Nanobody edits against a Bacteroidales flavodoxin

Target, flavodoxin from Bacteroidales: MKAKTLSTLAMLLFAGAQASGQSAPAHGGASPRTLVVYFSATGTTAAAARNIAAATGGTLCEIVPEKPYTSADLNWRDDRSRSSREMNDAEARPAIRPAGVRVEEYDVVFLGYPVWWNLAPRVVNSFIEQHDLSGKRIIPFATSGSSSIAGSVAALRRSYPELEWSAGRLLNGMSREAVADWARSAAAGRN

Starting nanobody (VHH): EVQLVESGGGLVQPGGSLRLSCAASGRTDSIGIMGWFRQAPGQEREFVALIIWSDGSTDYSDSAKGRFTISRDNAKNTVYLQMNSLKPEDTGVYFCAAASDISGRFDYWGQGTQVTVSS

Folding the sequences together gives this model.
């Protein structure tokens, strides 16, 4: 029997009782299954990802570098720092830990990262190349000071032209409520 | 090396328009992004608009959206910023910037052109 897992304990799952009507919107065959994938170096992107997941009912999936970035690694004024070297090497694919979910089973994938030099951090490329994202609607989101997300999305489209990329959103300066509203609309396909 | 030269700044009244130009020269074959930034006195430089060289797509800051248009002339390696409905808060020095396809870092900057919106 297919386990359409619906549970009052899980809040995101509903039992298919037959004498009863449908519950509030749920993850299942009628609604897109949403995954919120993110990399966060300093916690800002992680906070945005949690907000998006709460707003959309999505599952969180952190991209975890096998070797964590240290403060010295994140020193952008040092051309020899790990982050500087990785961003100067278009072929860099830092090692990441296995995802804790089957990414292939989701329909909508939010993909979040800090913008590094108008690009996504190379761990994002590592994640994309380790999973089958074919046929999924990919919605980038980014955190950054004064940058745009457009450069990083264009680079990702160029690197992975077979994937279905949305324009995405730079979340800098947005309230928690504005982010939630955007995320719900984007997941539904209205943005 | 990439060299960037801005022009088109000036004094304009509120509600007016200006068109800025930025000509790129030198090793322009590696440019991936060109854009405009501005800096008001006593404030940090802020993003205004950019254009992606590979596909011509654009993005704007919230303050520029709907009033400013970035465009390019590939044959001349030149980007433009059409600024309409100008407001006093648009006053500042406008800088052209370019980033390479490889690093994405805005490493190349013009010297800036002054825009003053005042009645």
């Amino acid at each position: 029997m297919k386990a359409k897992t619906l549970s009052t304990l899980a809040m995101l799952l509903f039992a298919g009782a037959q004498a009863s009507g449908q519950s509030a919107p749920a993850h299942g065959g009628a609604s897109p299954r949403t995954l919120v994938v993110y990399f966060s170096a300093t916690g800002t992107t992680a906070a945005a990802a949690r907000n998006i997941a709460a707003a959309t009912g999505g599952t969180l999936c952190e991209i975890v570098p096998e070797k964590p970035y240290t403060s010295a690694d994140l020193n952008w004024r040092d051309d020899r720092s790990r982050s500087s070297r990785e961003m100067n090497d278009a072929e860099a694919r830092p090692a990441i830990r296995p995802a804790g979910v089957r990414v292939e089973e989701y329909d909508v994938v939010f993909l979040g990262y800090p913008v590094w030099w108008n690009l996504a951090p190379r761990v994002v490329n590592s994640f994309i190349e380790q999973h089958d994202l074919s046929g999924k609607r990919i919605i980038p989101f980014a955190t950054s000071g004064s940058s745009s997300i457009a450069g990083s999305v264009a680079a990702l489209r160029r690197s992975y032209p077979e994937l279905e990329w949305s324009a995405g959103r730079l979340l800098n300066g947005m309230s928690r409520e504005a982010v939630a509203d955007w995320a719900r609309s984007a997941a539904a396909g209205r943005n | 090396e990439v060299q960037l030269v801005e022009s088109g700044g000036g004094l304009v009244q509120p509600g007016g328009s200006l068109r800025l130009s930025c000509a790129a020269s030198g090793r322009t074959d590696s440019i991936g992004i060109m854009g405009w930034f501005r800096q008001a006195p006593g404030q940090e430089r802020e993003f205004v608009a950019l254009i992606i060289w590979s596909d011509g797509s654009t993005d704007y800051s919230d303050s520029a959206k709907g009033r400013f248009t970035i465009s390019r002339d590939n044959a001349k390696n030149t980007v433009y910023l059409q600024m309409n409905s100008l407001k006093p808060e648009d006053t500042g020095v406008y800088f052209c910037a370019a980033a390479s396809d490889i690093s994405g870092r805005f490493d190349y900057w013009g010297q800036g052109t002054q825009v003053t919106v005042s009645s």

The site spanned loops and neighbouring helices of the target. In the starting model, binder Ile33 in CDR1 rested against target Asn118. In CDR2, Ile52 lay against target Ala150, Ser54 hydrogen-bonded to target Arg158, and Asp59 hydrogen-bonded to target Ser148. In CDR3, Gly104 made a backbone hydrogen bond to target Asn118, while Arg105 formed a salt bridge with target Asp79 and leaned on target Trp117.

Numbering is sequential along each chain and follows no antibody scheme. All structures and outcomes here came from computation, not from an assay.

1. F106M replaced a CDR3 phenylalanine that only grazed target Asn118. The predicted effect on binding, judged against the starting design, was a large reduction. The mutant could not be placed reliably on the target. Methionine is hydrophobic but flexible, so the flat, rigid ring may have mattered more than its light contact suggested.

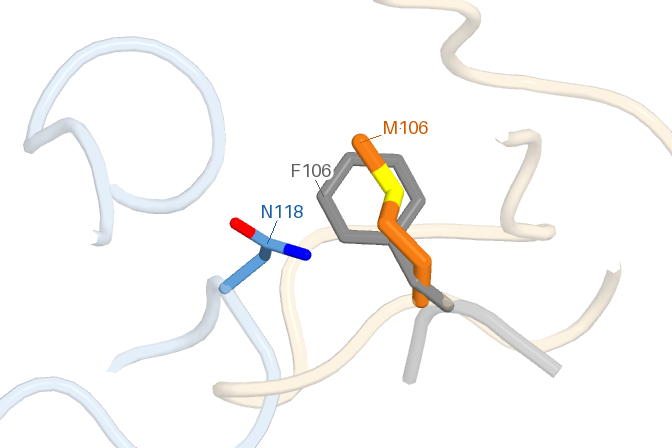
F106M laid onto the earlier design's pose near target Asn118, with the old side chain gray, the new one orange and the target's residues blue. Here and below, any dashes link polar atoms that lie close in one sampled model; the text counts only contacts that most of the models share.

2. G104S added a side chain to the CDR3 glycine that made a backbone hydrogen bond to target Asn118. The computed verdict was strongly detrimental, and no dependable binding arrangement emerged. Glycine fits tight spaces and adopts backbone angles that other residues resist, and either property may have been needed to bring the loop against Asn118.

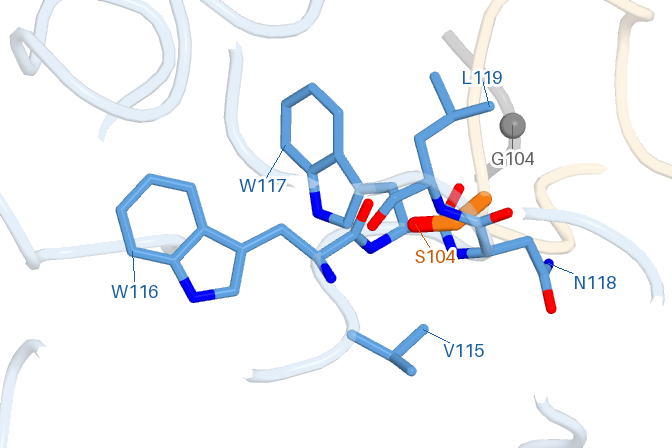
G104S laid onto the earlier pose, with target Val115 through Leu119.

3. I102F put an aromatic ring in place of a CDR3 isoleucine that brushed target Met87, Asn88, Leu119 and Arg122. Once it was introduced, the nanobody became a much weaker binder in the prediction. Its position on the target was uncertain. The longer, rigid side chain perhaps did not fit where isoleucine had sat.

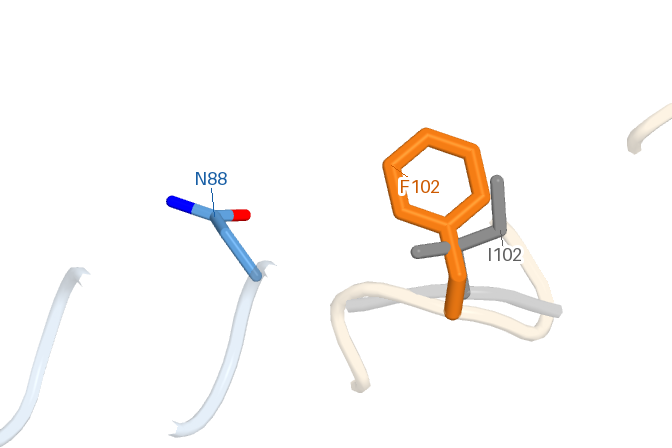
I102F overlaid on the earlier pose, beside target Asn88.

4. L50W/S103D changed Leu50 in CDR2, which lightly touched target Ser148, and Ser103 in CDR3, which lightly touched target Met87, Asn88, Trp117 and Leu119. The modelled effect on binding, against the best design so far, was a steep reduction. No trustworthy complex was obtained. Added bulk at 50 or a negative charge at 103 could have been responsible, and this mutant did not separate them.

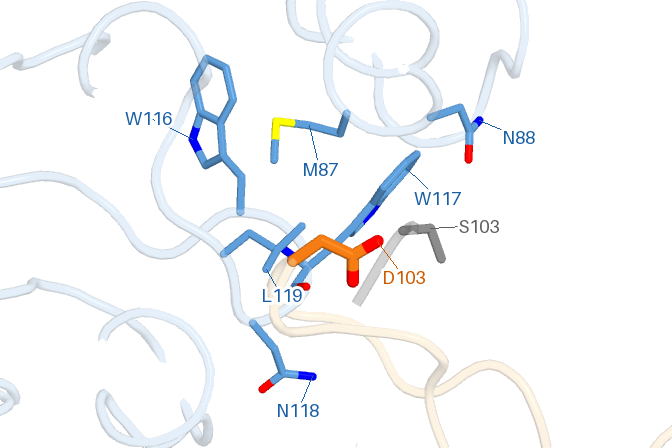
S103D overlaid on the earlier pose, among target Met87, Asn88, Trp117 and Leu119.

5. I52V/R105Y shortened the CDR2 isoleucine lying against target Ala150 and replaced the CDR3 arginine that engaged target Asp79 and Trp117. The pair was evaluated, and the predicted verdict was highly detrimental. The binding geometry was unresolved. Tyrosine cannot form the salt bridge to Asp79, which was a plausible cause, although reduced packing from valine could also have contributed.

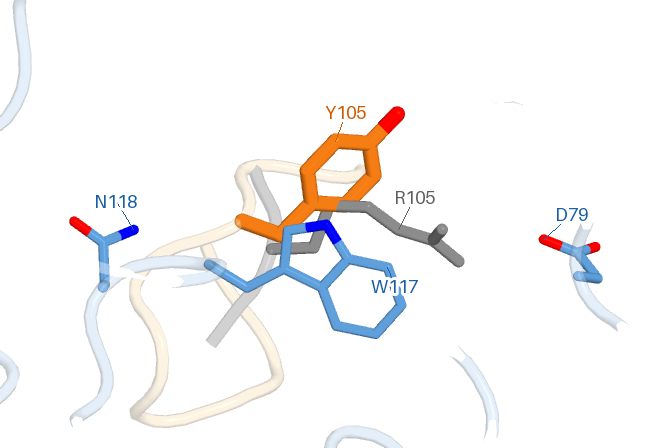
R105Y laid onto the earlier pose, with target Asp79, Trp117 and Asn118.

6. I52Y changed only the isoleucine next to target Ala150. With it in place, the nanobody was expected to bind far more weakly. The model was too uncertain to assign new contacts. A compact aliphatic side chain probably suited this helical surface of small residues better than a large ring with a polar tip.

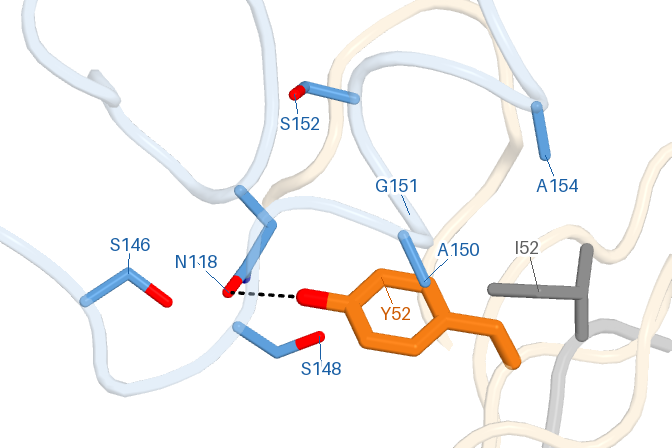
I52Y with nearby target residues, including Ser148, Ala150, Gly151 and Ala154.

7. F106I exchanged the phenylalanine skimming target Asn118 for a branched aliphatic residue. Judged against the best design so far, the effect was a large drop in predicted binding. The mutant had no reliable placement. Together with the methionine result, this suggested that hydrophobicity alone could not stand in for the ring.

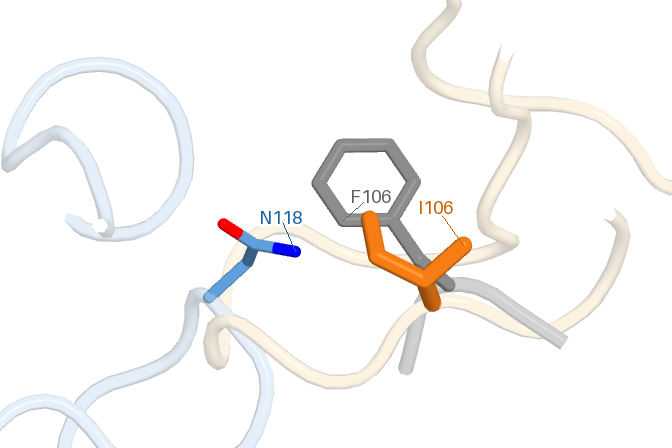
F106I superimposed on the earlier pose, beside target Asn118.

8. F106E put a carboxylate at the same position on the edge of target Asn118. The computed verdict was severely detrimental, with no credible docked arrangement. Glutamate removed the ring and added a charge that is costly to shield from water, and either change may have hurt.

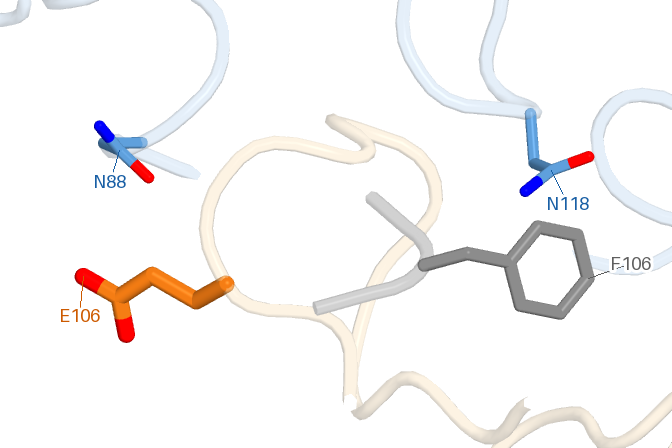
F106E superimposed on the earlier pose, with target Asn88 and Asn118.

9. S54E/S103N replaced Ser54, hydrogen-bonded to target Arg158, and Ser103, in faint contact with target Met87, Asn88, Trp117 and Leu119. Once both edits were introduced, the nanobody became a much tighter predicted binder. Glu54 formed a salt bridge with Arg158, while Asn103 hydrogen-bonded to Asn88 and settled against Trp117. Binder Ile52 lost its packing against target Ala150. Charge pairing and the longer reach of the amide were both plausible gains, but neither edit could be credited alone. Both were carried forward.

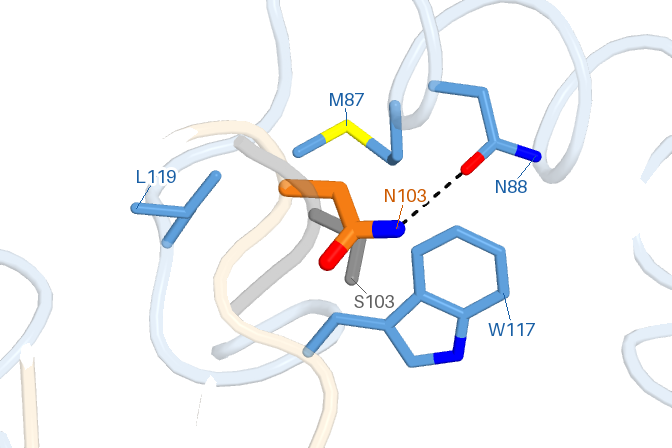
S103N among target Met87, Asn88, Trp117 and Leu119.

10. R105W, made on the S54E/S103N design, replaced the arginine that paired with target Asp79 and lay against target Trp117. Its predicted effect on binding, relative to that design, was a large reduction. No well-defined complex emerged. Tryptophan offers a broad packing surface but no charge, so the salt bridge probably mattered, though the ring may also have fitted poorly.

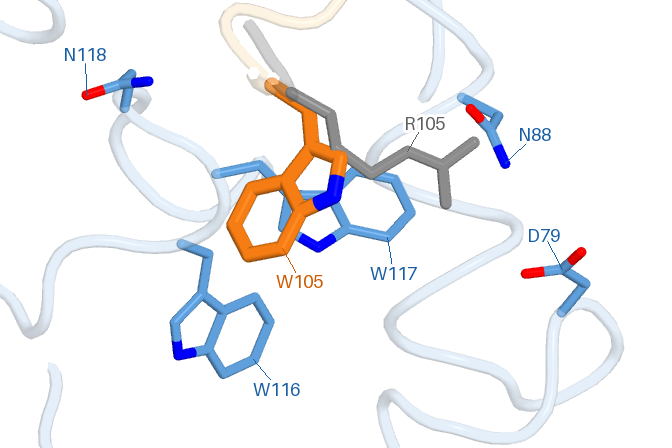
R105W laid onto the earlier pose, near target Asp79, Asn88 and Trp117.

11. I52N/N103S made a polar residue of Ile52, which now rested on target Ala154, and reverted the asparagine that contacted target Asn88 and Trp117. The modelled verdict was strongly detrimental, and the nanobody's placement was doubtful. Serine had made only faint contacts at 103 before, and asparagine at 52 was a poor chemical match for an alanine methyl group, so either edit could have caused the loss.

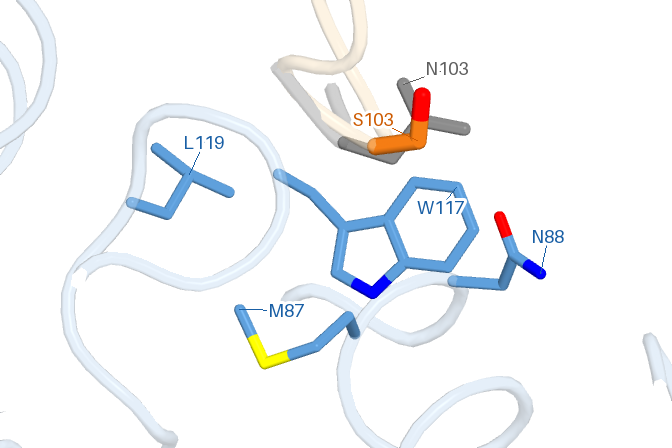
N103S with target Met87, Asn88, Trp117 and Leu119.

12. E54L swapped the CDR2 glutamate paired with target Arg158 for a hydrophobic residue of similar size. With this edit, the nanobody became a far weaker binder by computation. Its contacts could not be read with confidence. Serine and glutamate had each offered the arginine an oxygen, whereas leucine had none, which pointed to a need for a polar partner here.

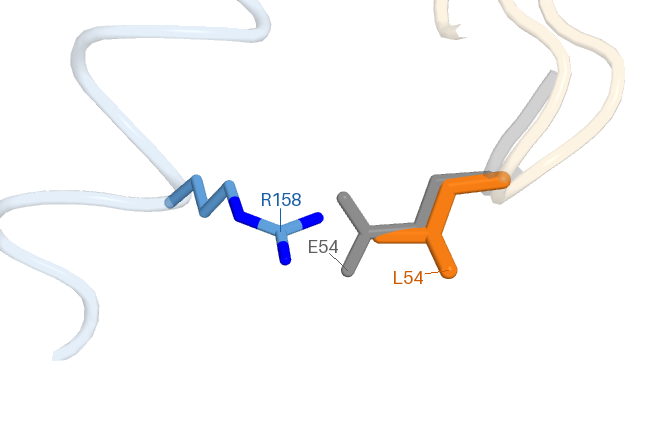
E54L overlaid on the earlier pose, beside target Arg158.

13. F106Y added a hydroxyl to the ring that grazed target Asn118. The effect on predicted binding, judged against the best design so far, was an improvement. Tyr106 made fuller packing contact with Asn118, although no new hydrogen bond was seen for it. It probably helped by keeping the aromatic shape that methionine, isoleucine and glutamate lacked while fitting more closely. The edit was carried forward.

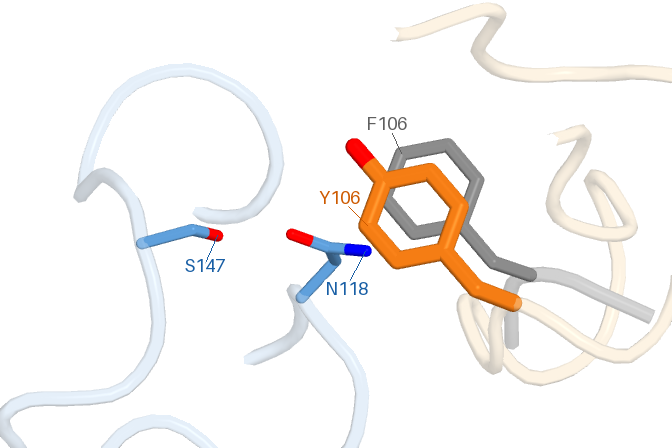
F106Y with target Asn118 and Ser147.

14. N103D, made on the S54E/S103N/F106Y design, altered the amide that hydrogen-bonded to target Asn88 and lay against target Trp117. The predicted verdict was heavily detrimental, and no reliable binding mode was found. Aspartate has nearly the shape of asparagine, but its side chain is charged and cannot donate a hydrogen bond. The position therefore seemed to prefer a neutral polar group, consistent with the earlier L50W/S103D result.

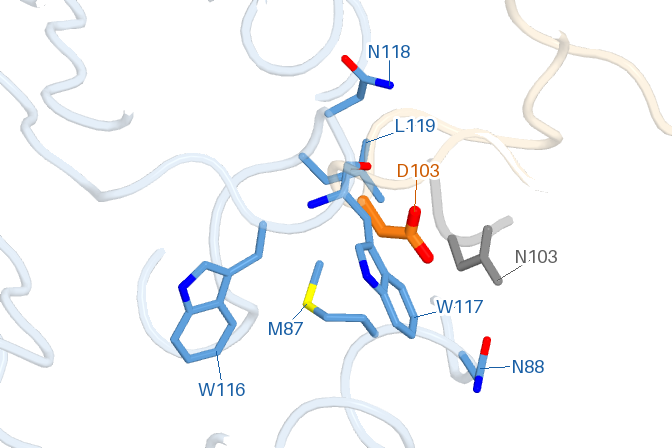
N103D superimposed on the earlier pose, among target Met87, Asn88, Trp117 and Leu119.

15. Y106R replaced the tyrosine resting against target Asn118 with a long, positively charged side chain. Once it was introduced, the nanobody was predicted to be a much weaker binder. The complex was poorly defined. Side chains of either charge, as well as aliphatic ones, had now fared badly here, strengthening the inference that the aromatic ring was what counted.

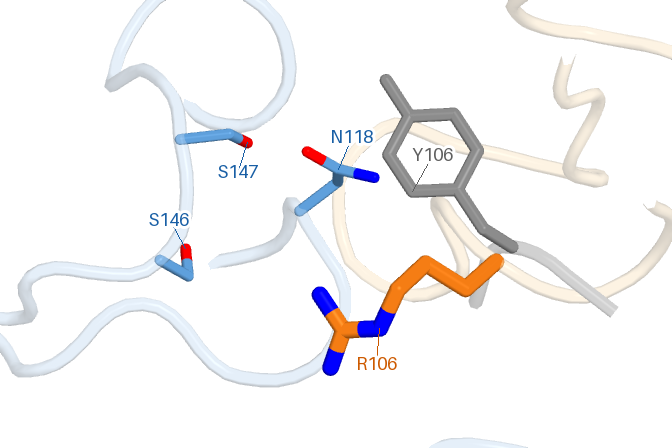
Y106R laid onto the earlier pose, with target Asn118, Ser146 and Ser147.

16. A99N enlarged a CDR3 alanine in marginal contact with target Asn118. The computed effect on binding, against the best design so far, was a large reduction. Asn99 still only brushed Asn118, so its own contacts did not explain the result. Further along the loop, however, binder Ile102 lost a backbone hydrogen bond to target Arg122. The larger side chain may have shifted CDR3.

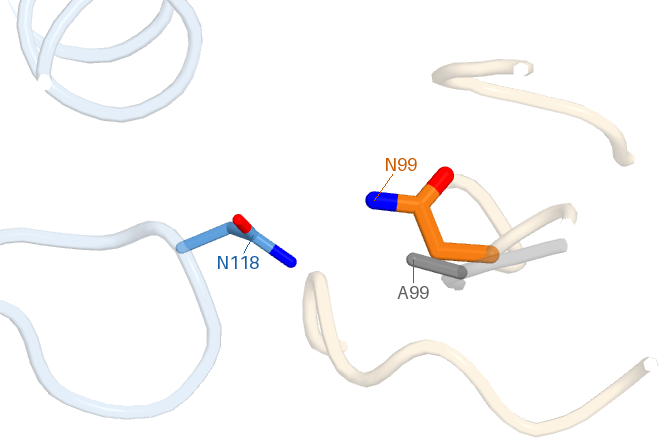
A99N beside target Asn118.

17. D101W replaced a CDR3 aspartate that just reached target Arg158. The mutant was evaluated, and the predicted verdict was beneficial. Trp101 lay across target Ala154, Ala155 and Arg158. Despite its complementary charge, the aspartate had formed no salt bridge, and the indole probably gained more by covering the alanines and the arginine side chain on this helix. The edit was kept.

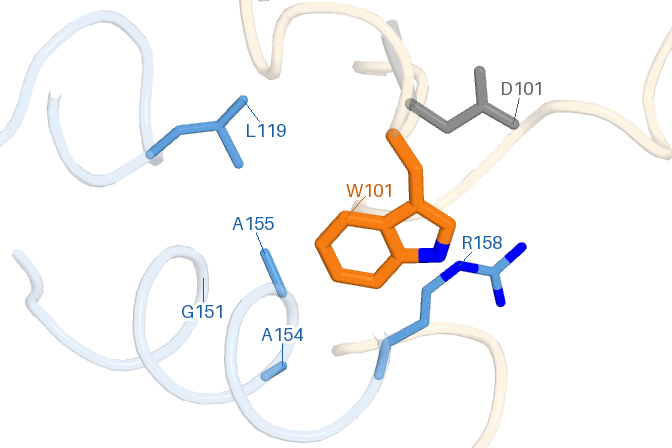
D101W with target Leu119, Gly151, Ala154, Ala155 and Arg158.

The best design overall carried S54E/D101W/S103N/F106Y. It was predicted to bind far better than the starting nanobody, and its interface was modelled with confidence.

Final nanobody: EVQLVESGGGLVQPGGSLRLSCAASGRTDSIGIMGWFRQAPGQEREFVALIIWEDGSTDYSDSAKGRFTISRDNAKNTVYLQMNSLKPEDTGVYFCAAASWINGRYDYWGQGTQVTVSS

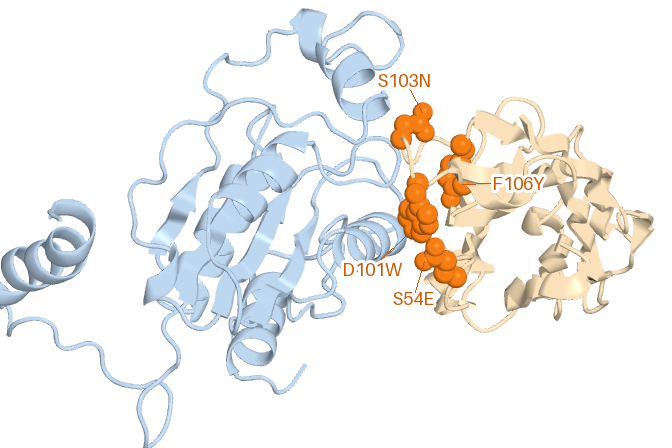
The whole final complex, with the target pale blue, the binder pale orange and the side chains of S54E/D101W/S103N/F106Y as orange spheres.

Against this flavodoxin, the predictions favored a CDR3 fitted closely around target Trp117 and Asn118. That meant a neutral amide at binder position 103 for target Asn88 and Trp117, glycine at 104 for the backbone bond to Asn118, arginine at 105 for target Asp79 and Trp117, and an aromatic ring at 106, preferably tyrosine. On the target helix bearing Ala154, Ala155 and Arg158, they favored isoleucine at binder position 52, glutamate at 54 to pair with the arginine, and tryptophan at 101 to cover the surface. Binder Ile33, framework Phe47 and Asp59 contacted target Asn118, Ser147 and Ser148, respectively, but were never varied.

The predictions argued against non-aromatic residues at binder position 106, a negative charge at 103, aromatic replacements for Arg105, leucine at 54, and the larger side chains tried at 52, 99, 102 and 104. Light contact was a poor sign that a position was free to change: it left room for gains at 101 and 106, yet edits to lightly touching residues at 99, 102 and 106 also brought large predicted losses.